Side-chain choices in a minibinder against a DUF4268 domain

The target is a DUF4268 domain-containing protein from Bacteroidota, possibly a single domain of it: MEIETGYYLDKFQKSLDQLEKKGAFSQKNLESKVGIWLDSVVLKIQKKSWINASAKPFGEGIFFSVWLNDESLGKGKLYYNIHALKLRELKGYVIKSREFAEAFRLKFKSFENRWPNVGVRFGPLTLMEGWVDIEHEHIENLVADLAFNFLEITFIIDDLLEKGLKTQYY

The starting design is a 78-residue minibinder: MSFRVKLTPAQRARAEALLRLARENPRAGQAYLQEVVADDDGSGAPFSVDVVQELLDSGELSPEDRELLKRVLRSVYI

A model of the two together, with the target as the first chain:
């Protein structure tokens, strides 16, 4: 991601600005950040309840992402996913990573047709991942649309975490 | 393989396996990371994405190994 990094950071930031103008994330207690992680331009979305307070935001726990890098651009693809890192360590919950992923995928099944090219056959650290073709769309609107689409399934994560509070020791 | 980053024997064995698998096939490295992190029972210092990040930051990896591990970490981190 060389000369074009500033261009894509700007487009991703404009997408985030659209979302913040509408209050869509703040009303749901979602936080978001555009940045560069591992040579990729990424928009990350996360709730405070999805990560330990002591952890670096957007670096563990559960988060949504929309991203691209040089390889994905060469393929003409914009990627999106949900990652779930260190769930065993999430304070206040008793969560097994594989069980959480299986439960997510069961609830996510009725939403799959709204997510272009989505797959759910990853390990437990990647709950879902997919992509959209970027050569036919405005990148900032495409990023914003994917981010809005994540709002629709935020409740799945919240519901599963609530069950993790309740599944204990009997 | 000898790392100056402080790893337990279990962490070292898993880091070495991860690198070996990533050199053979990046997808095999990615699958191994998902499995080893998910299967950790917490009996000792866990193998997590933090161990991979510490190795990347250590300066101990060849440029080729660094790119392989960065690709593996990218698959679960972005």
């Amino acid at each position: 991601m060389e000369i074009e990094t500033g261009y894509y950071l700007d487009k991703f930031q404009k997408s985030l600005d659209q979302l913040e103008k509408k209050g869509a994330f703040s009303q749901k207690n979602l936080e978001s950040k555009v940045g560069i992680w591992l040579d990729s331009v990424v928009l990350k979305i996360q709730k405070k309840s999805w990560i330990n307070a002591s952890a670096k935001p957007f670096g563990e726990g559960i988060f949504f992402s929309v991203w691209l890098n040089d390889e994905s651009l060469g393929k003409g693809k914009l990627y999106y996913n949900i990652h779930a890192l260190k769930l065993r360590e999430l304070k206040g919950y008793v969560i097994k990573s594989r069980e959480f992923a299986e439960a997510f995928r069961l609830k996510f099944k009725s939403f799959e047709n709204r997510w272009p090219n989505v797959g759910v056959r990853f390990g437990p650290l990647t709950l879902m991942e997919g992509w959209v073709d970027i050569e036919h769309e405005h990148i900032e609107n495409l990023v914003a649309d994917l981010a809005f689409n994540f709002l629709e399934i935020t409740f799945i994560i919240d519901d599963l975490l609530e069950k993790g509070l309740k599944t204990q020791y009997y | 393989m000898s790392f100056r980053v402080k790893l337990t024997p279990a962490q070292r064995a898993r880091a070495e396996a991860l690198l070996r698998l990533a050199r053979e096939n990046p997808r095999a490295g990615q699958a191994y990371l998902q499995e080893v992190v998910a299967d950790d029972d917490g009996s000792g210092a866990p193998f997590s994405v933090d161990v991979v990040q510490e190795l990347l930051d250590s300066g101990e990896l060849s440029p080729e190994d660094r790119e392989l591990l960065k690709r593996v970490l990218r698959s679960v981190y972005i």

The site spans strands and loops of the target. Its W37, L38, V42 and W67 receive the binder's C-terminal I78, its loop from F122 to T126 faces the binder's helix 2, and charged groups such as its D39, E71, K86 and R98 offer salt bridges. All structures and outcomes here are computed predictions, and none has been tested by experiment. Mutations are always in the binder, and each candidate is built on the running best and compared with it.

The first candidate, V49I in helix 3, performs about the same as the starting design in silico. Valine and isoleucine both rest against target L85, so the extra carbon seems to fit without adding much.

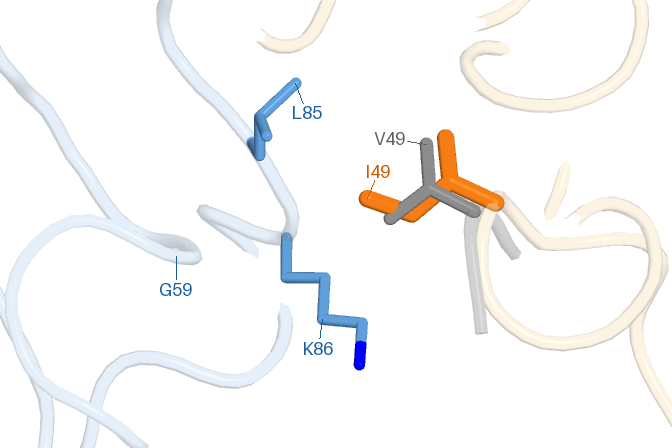
V49I beside target G59, L85 and K86, with the old side chain gray, the new one orange and target residues blue. In every panel, a dashed line is a polar contact in that particular model; the description keeps to bonds found in a majority of the models.

Q34M, in helix 2, is expected to reduce affinity sharply. The glutamine lies against target G123 and L125 and hydrogen-bonds to T126 and the L125 backbone. Methionine is similar in length but lacks the amide, a likely cause of the loss, although the mutant complex cannot be placed reliably.

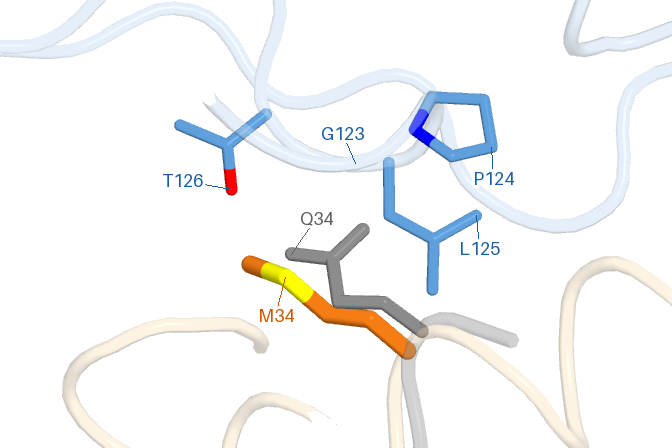
Q34M with target G123, P124, L125 and T126.

K70N, in helix 4, underperforms by a wide margin in silico. Lysine lays its chain on target L38 and pairs its charge with target D39, whereas the short, neutral asparagine holds no lasting contact. Nearby, binder R74 loses its hydrogen bond to the target L38 backbone, and binder Y77 exchanges target W37 and G59 for E60.

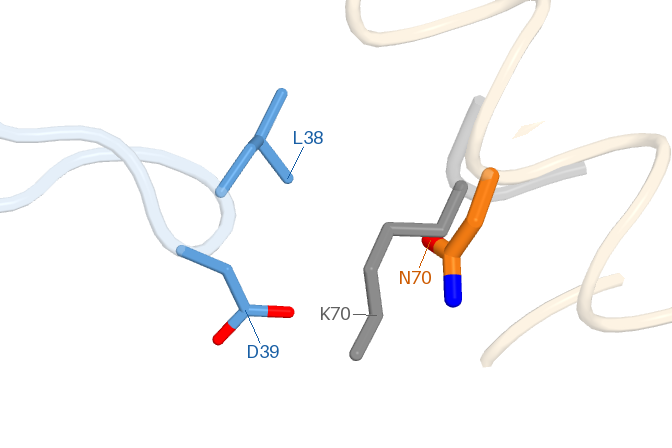
K70N with target L38 and D39.

At the same position, K70W is also expected to reduce affinity, though less severely. Tryptophan covers target L38 and D39 but cannot form the salt bridge, and binder Y77 and I78 lose contact with target W37. Together, the two substitutions suggest that bulk replaces only part of what lysine supplies.

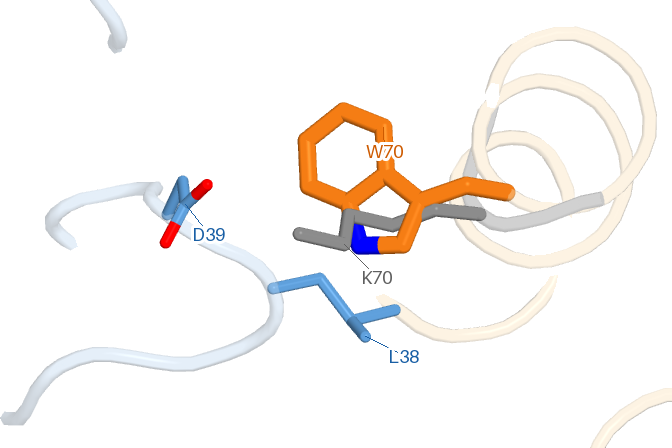
K70W with target L38 and D39.

D41W, in a binder loop, leaves predicted affinity essentially unchanged. Aspartate only grazes target R88, while tryptophan settles against it. Aromatic rings often suit arginine, but this added contact brings no evident benefit.

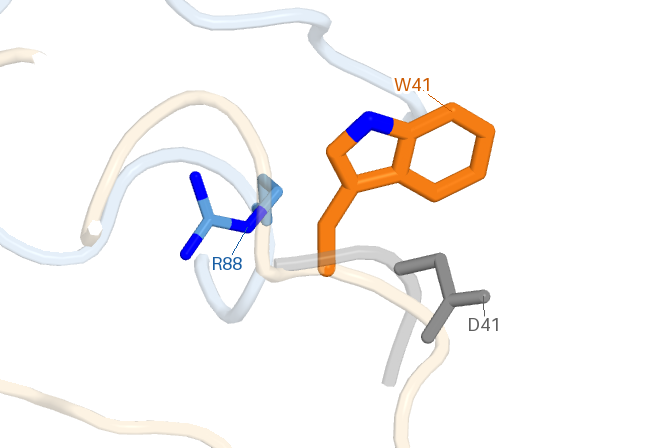
D41W with target R88.

Q34M/R74W underperforms heavily in silico. The binder shifts, and its M34 touches target F122, G123, L125 and T126 without glutamine's hydrogen bonds. In helix 4, W74 retains arginine's contact with target L38 but loses the backbone hydrogen bond there and the salt bridge to target D39. Since Q34M alone is already very costly, the effect of R74W remains unknown.

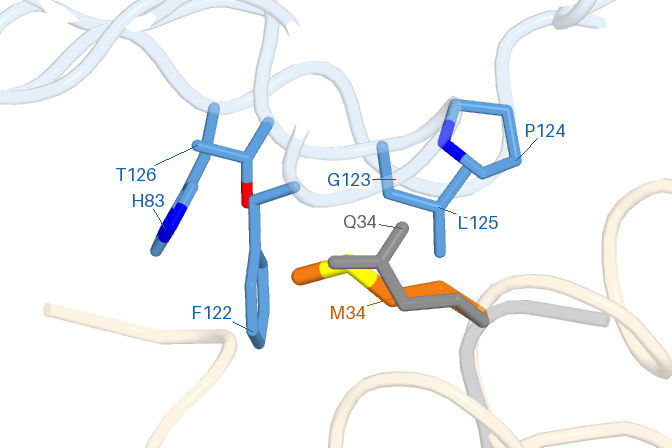
Q34M in the double mutant, with target H83, F122, G123, P124, L125 and T126.

G44N/Q53L outperforms the starting design in silico and becomes the running best, so both mutations are carried forward. Loop position 44 has no persistent target contact with either residue. In helix 3, leucine brushes target L38, where glutamine made no stable contact, and binder D50 now lies near the like-charged target E60. These contacts hardly explain the gain, and neither mutation can be credited separately.

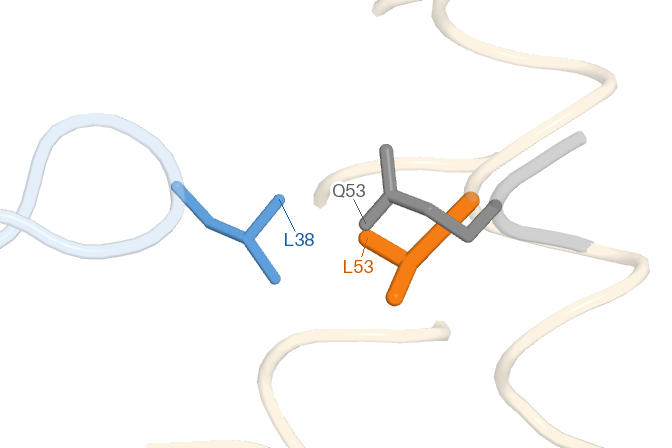
Q53L with target L38.

V76Q, in helix 4, is expected to reduce affinity greatly. Valine sits against target L125, whereas glutamine only skims that residue and target H83, L85 and T126. The backbone of binder I78 also switches a hydrogen bond from target N81 to S65. A longer, polar side chain appears poorly suited to this hydrophobic spot.

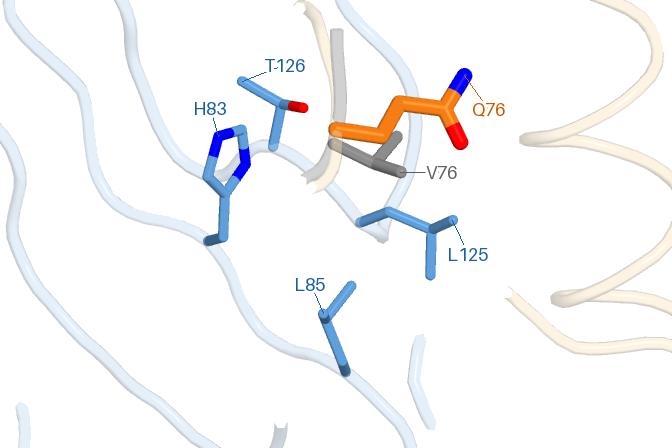
V76Q with target H83, L85, L125 and T126.

With I78V, the design is about level with the running best in silico. The smaller terminal residue still contacts target W37, L38, V42 and W67, keeps its backbone hydrogen bonds to N81 and H83, and adds one to W67. In this setting the pocket seems to accept either branched side chain.

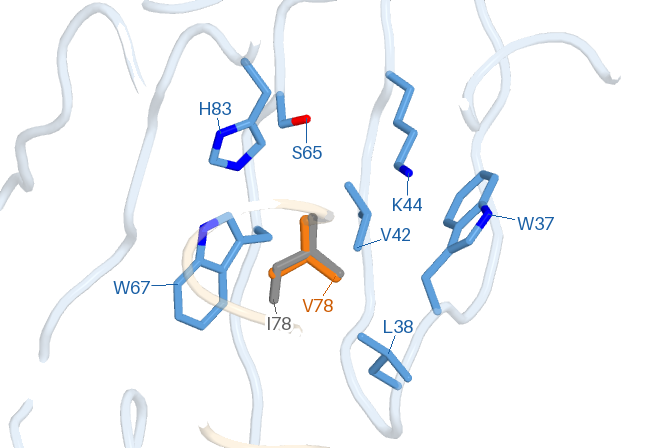
I78V with target W37, L38, V42, K44, S65, W67 and H83.

E35M/L73I makes little difference to predicted affinity. In helix 2, position 35 trades a salt bridge with target R98 for nonpolar contact with target P124. In helix 4, isoleucine lies on target L38 as leucine does. The salt bridge may be dispensable, or the other changes may offset its loss.

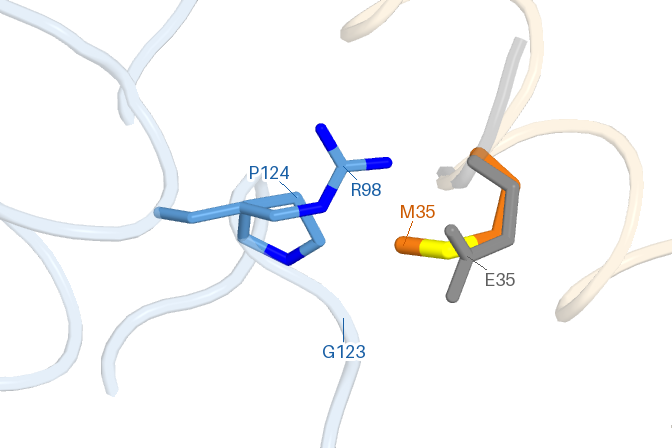
E35M with target R98, G123 and P124.

V37L/D50E likewise matches the running best in silico. Leucine in helix 2 preserves valine's contact with target L125. Glutamate in helix 3, like aspartate, pairs with target K86 while sitting near target E60. Both mutations conserve the local chemistry, which may explain the tolerance, although binder I78 loses touch with target L38.

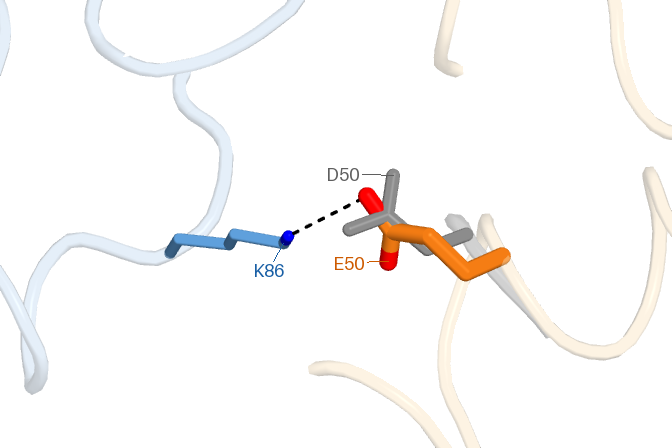
D50E with target K86.

L33K/D39E, both in helix 2, is expected to reduce affinity substantially. Where leucine only grazed target L125, lysine contacts target F122 and T126, forms a salt bridge with E129 and hydrogen-bonds to G123, backbone to backbone. However, binder E39 loses aspartate's salt bridge to target R98, and binder Q34 loses its hold on target G123 and L125. The new interactions seem to displace more valuable ones, though the two mutations cannot be judged apart.

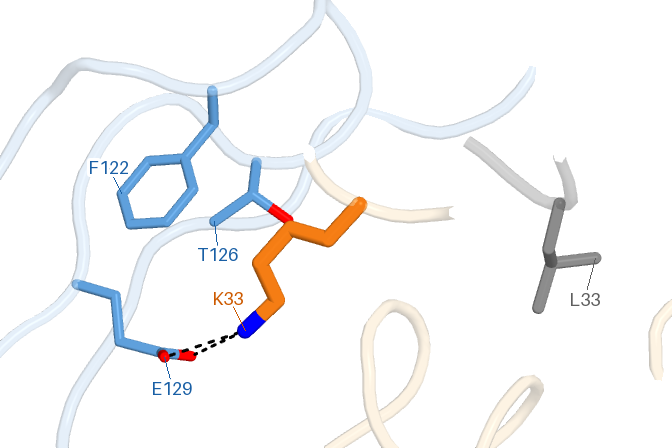
L33K with target F122, T126 and E129, the old binder laid onto the new pose.

Q34Y/R74N falls far below the running best in silico. Tyrosine replaces the amide that bonds to the target's L125 and T126, and asparagine lacks the charge and reach that arginine uses at target L38 and D39. Either could matter, but the predicted arrangement is too uncertain to show the new contacts.

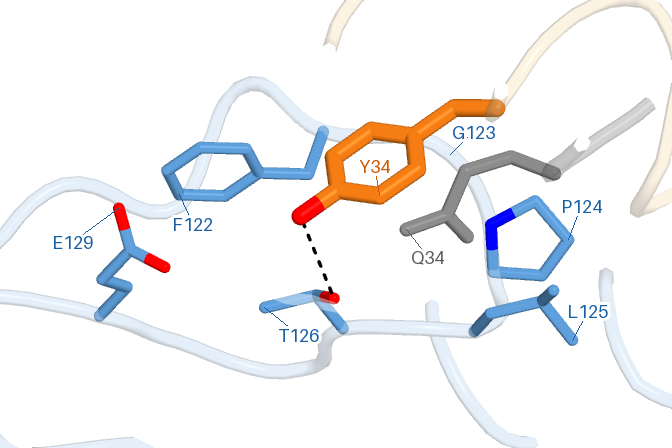
Q34Y with target F122, G123, P124, L125, T126 and E129.

For E35D, no appreciable change in affinity is expected. The shorter acid still forms the salt bridge with target R98, so side-chain length seems to matter little here.

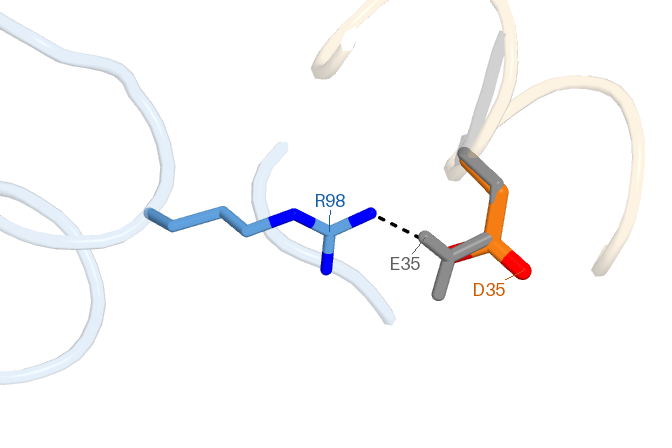
E35D with target R98.

V76H/I78L underperforms severely in silico. Histidine makes a backbone hydrogen bond to target H83 but gives up valine's contact with L125. Leucine stays in the pocket, exchanging target V42 for S40 and a backbone bond to N81 for one to S65. Binder V49 also leaves target L85. The lost L125 contact echoes V76Q, but I78L may share the responsibility.

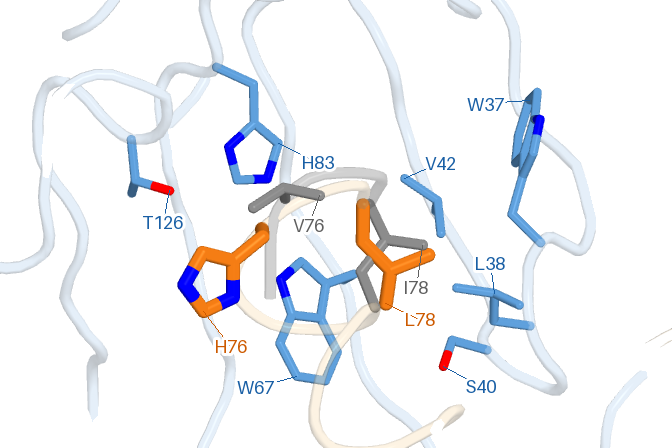
V76H/I78L with target W37, L38, S40, V42, W67, H83 and T126.

R71K, in helix 4, is expected to enhance affinity and joins G44N/Q53L in the running best. Arginine and lysine both form a salt bridge with target E71, so the contacts do not reveal why the smaller charged group is preferred.

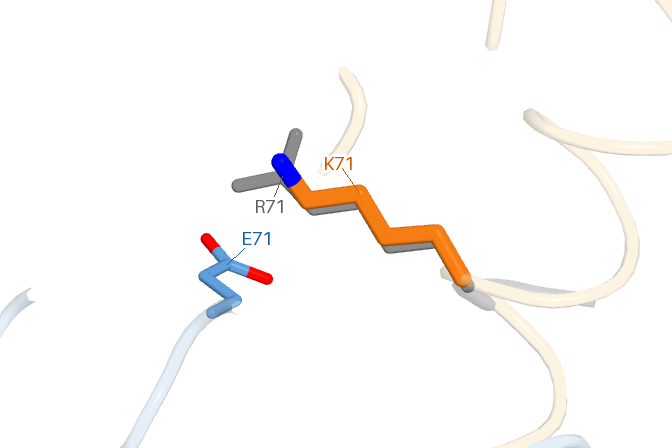
R71K with target E71.

D50E/I78V underperforms the new running best in silico. Valine keeps the terminal residue's pocket contacts and backbone bonds, but glutamate loses the salt bridge to target K86 and presses against target E60. Repulsion without a compensating positive partner is a plausible cause. Both mutations appeared earlier in neutral candidates, before R71K, so their tolerance seems to depend on context.

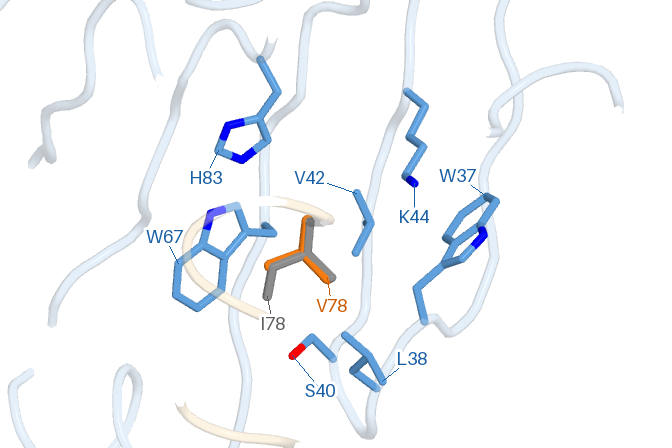
I78V in the double mutant, with target W37, L38, S40, V42, K44, W67 and H83.

The best design overall carries G44N/Q53L/R71K, outperforms the start in silico and has a confidently predicted interface: MSFRVKLTPAQRARAEALLRLARENPRAGQAYLQEVVADDDGSNAPFSVDVVLELLDSGELSPEDRELLKKVLRSVYI

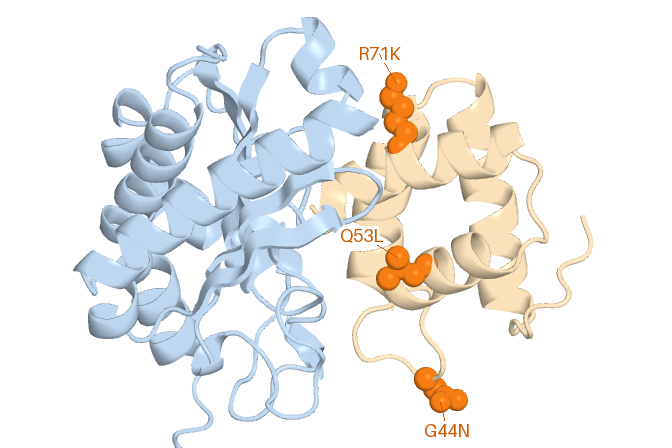
The final complex, with the target pale blue, the binder pale orange and side chains that differ from the start as orange spheres.

Against this target, the predictions favor three side chains most clearly: glutamine at binder position 34 to hydrogen-bond with the loop around target L125 and T126, lysine at 70 to pair with target D39, and a compact hydrophobic valine at 76 against target L125. The interface also uses the binder's R74 at target L38 and D39, its Y77 against target W37, L38 and G59, and its I78 in the pocket, with backbone bonds to target N81 and H83, though these are less fully tested.

Around that core, the predictions favor lysine over arginine at binder position 71, retention of N44 and L53 as a pair, and aspartates at 39 and 50 as the safer partners for target R98 and K86. Binder positions 35, 41 and 49 appear more forgiving. The changes to avoid are those that trade the hydrogen bonds of Q34 or the charge of K70 for bulk, put a larger polar residue at 76, or bring an acid against target E60 without a positive partner.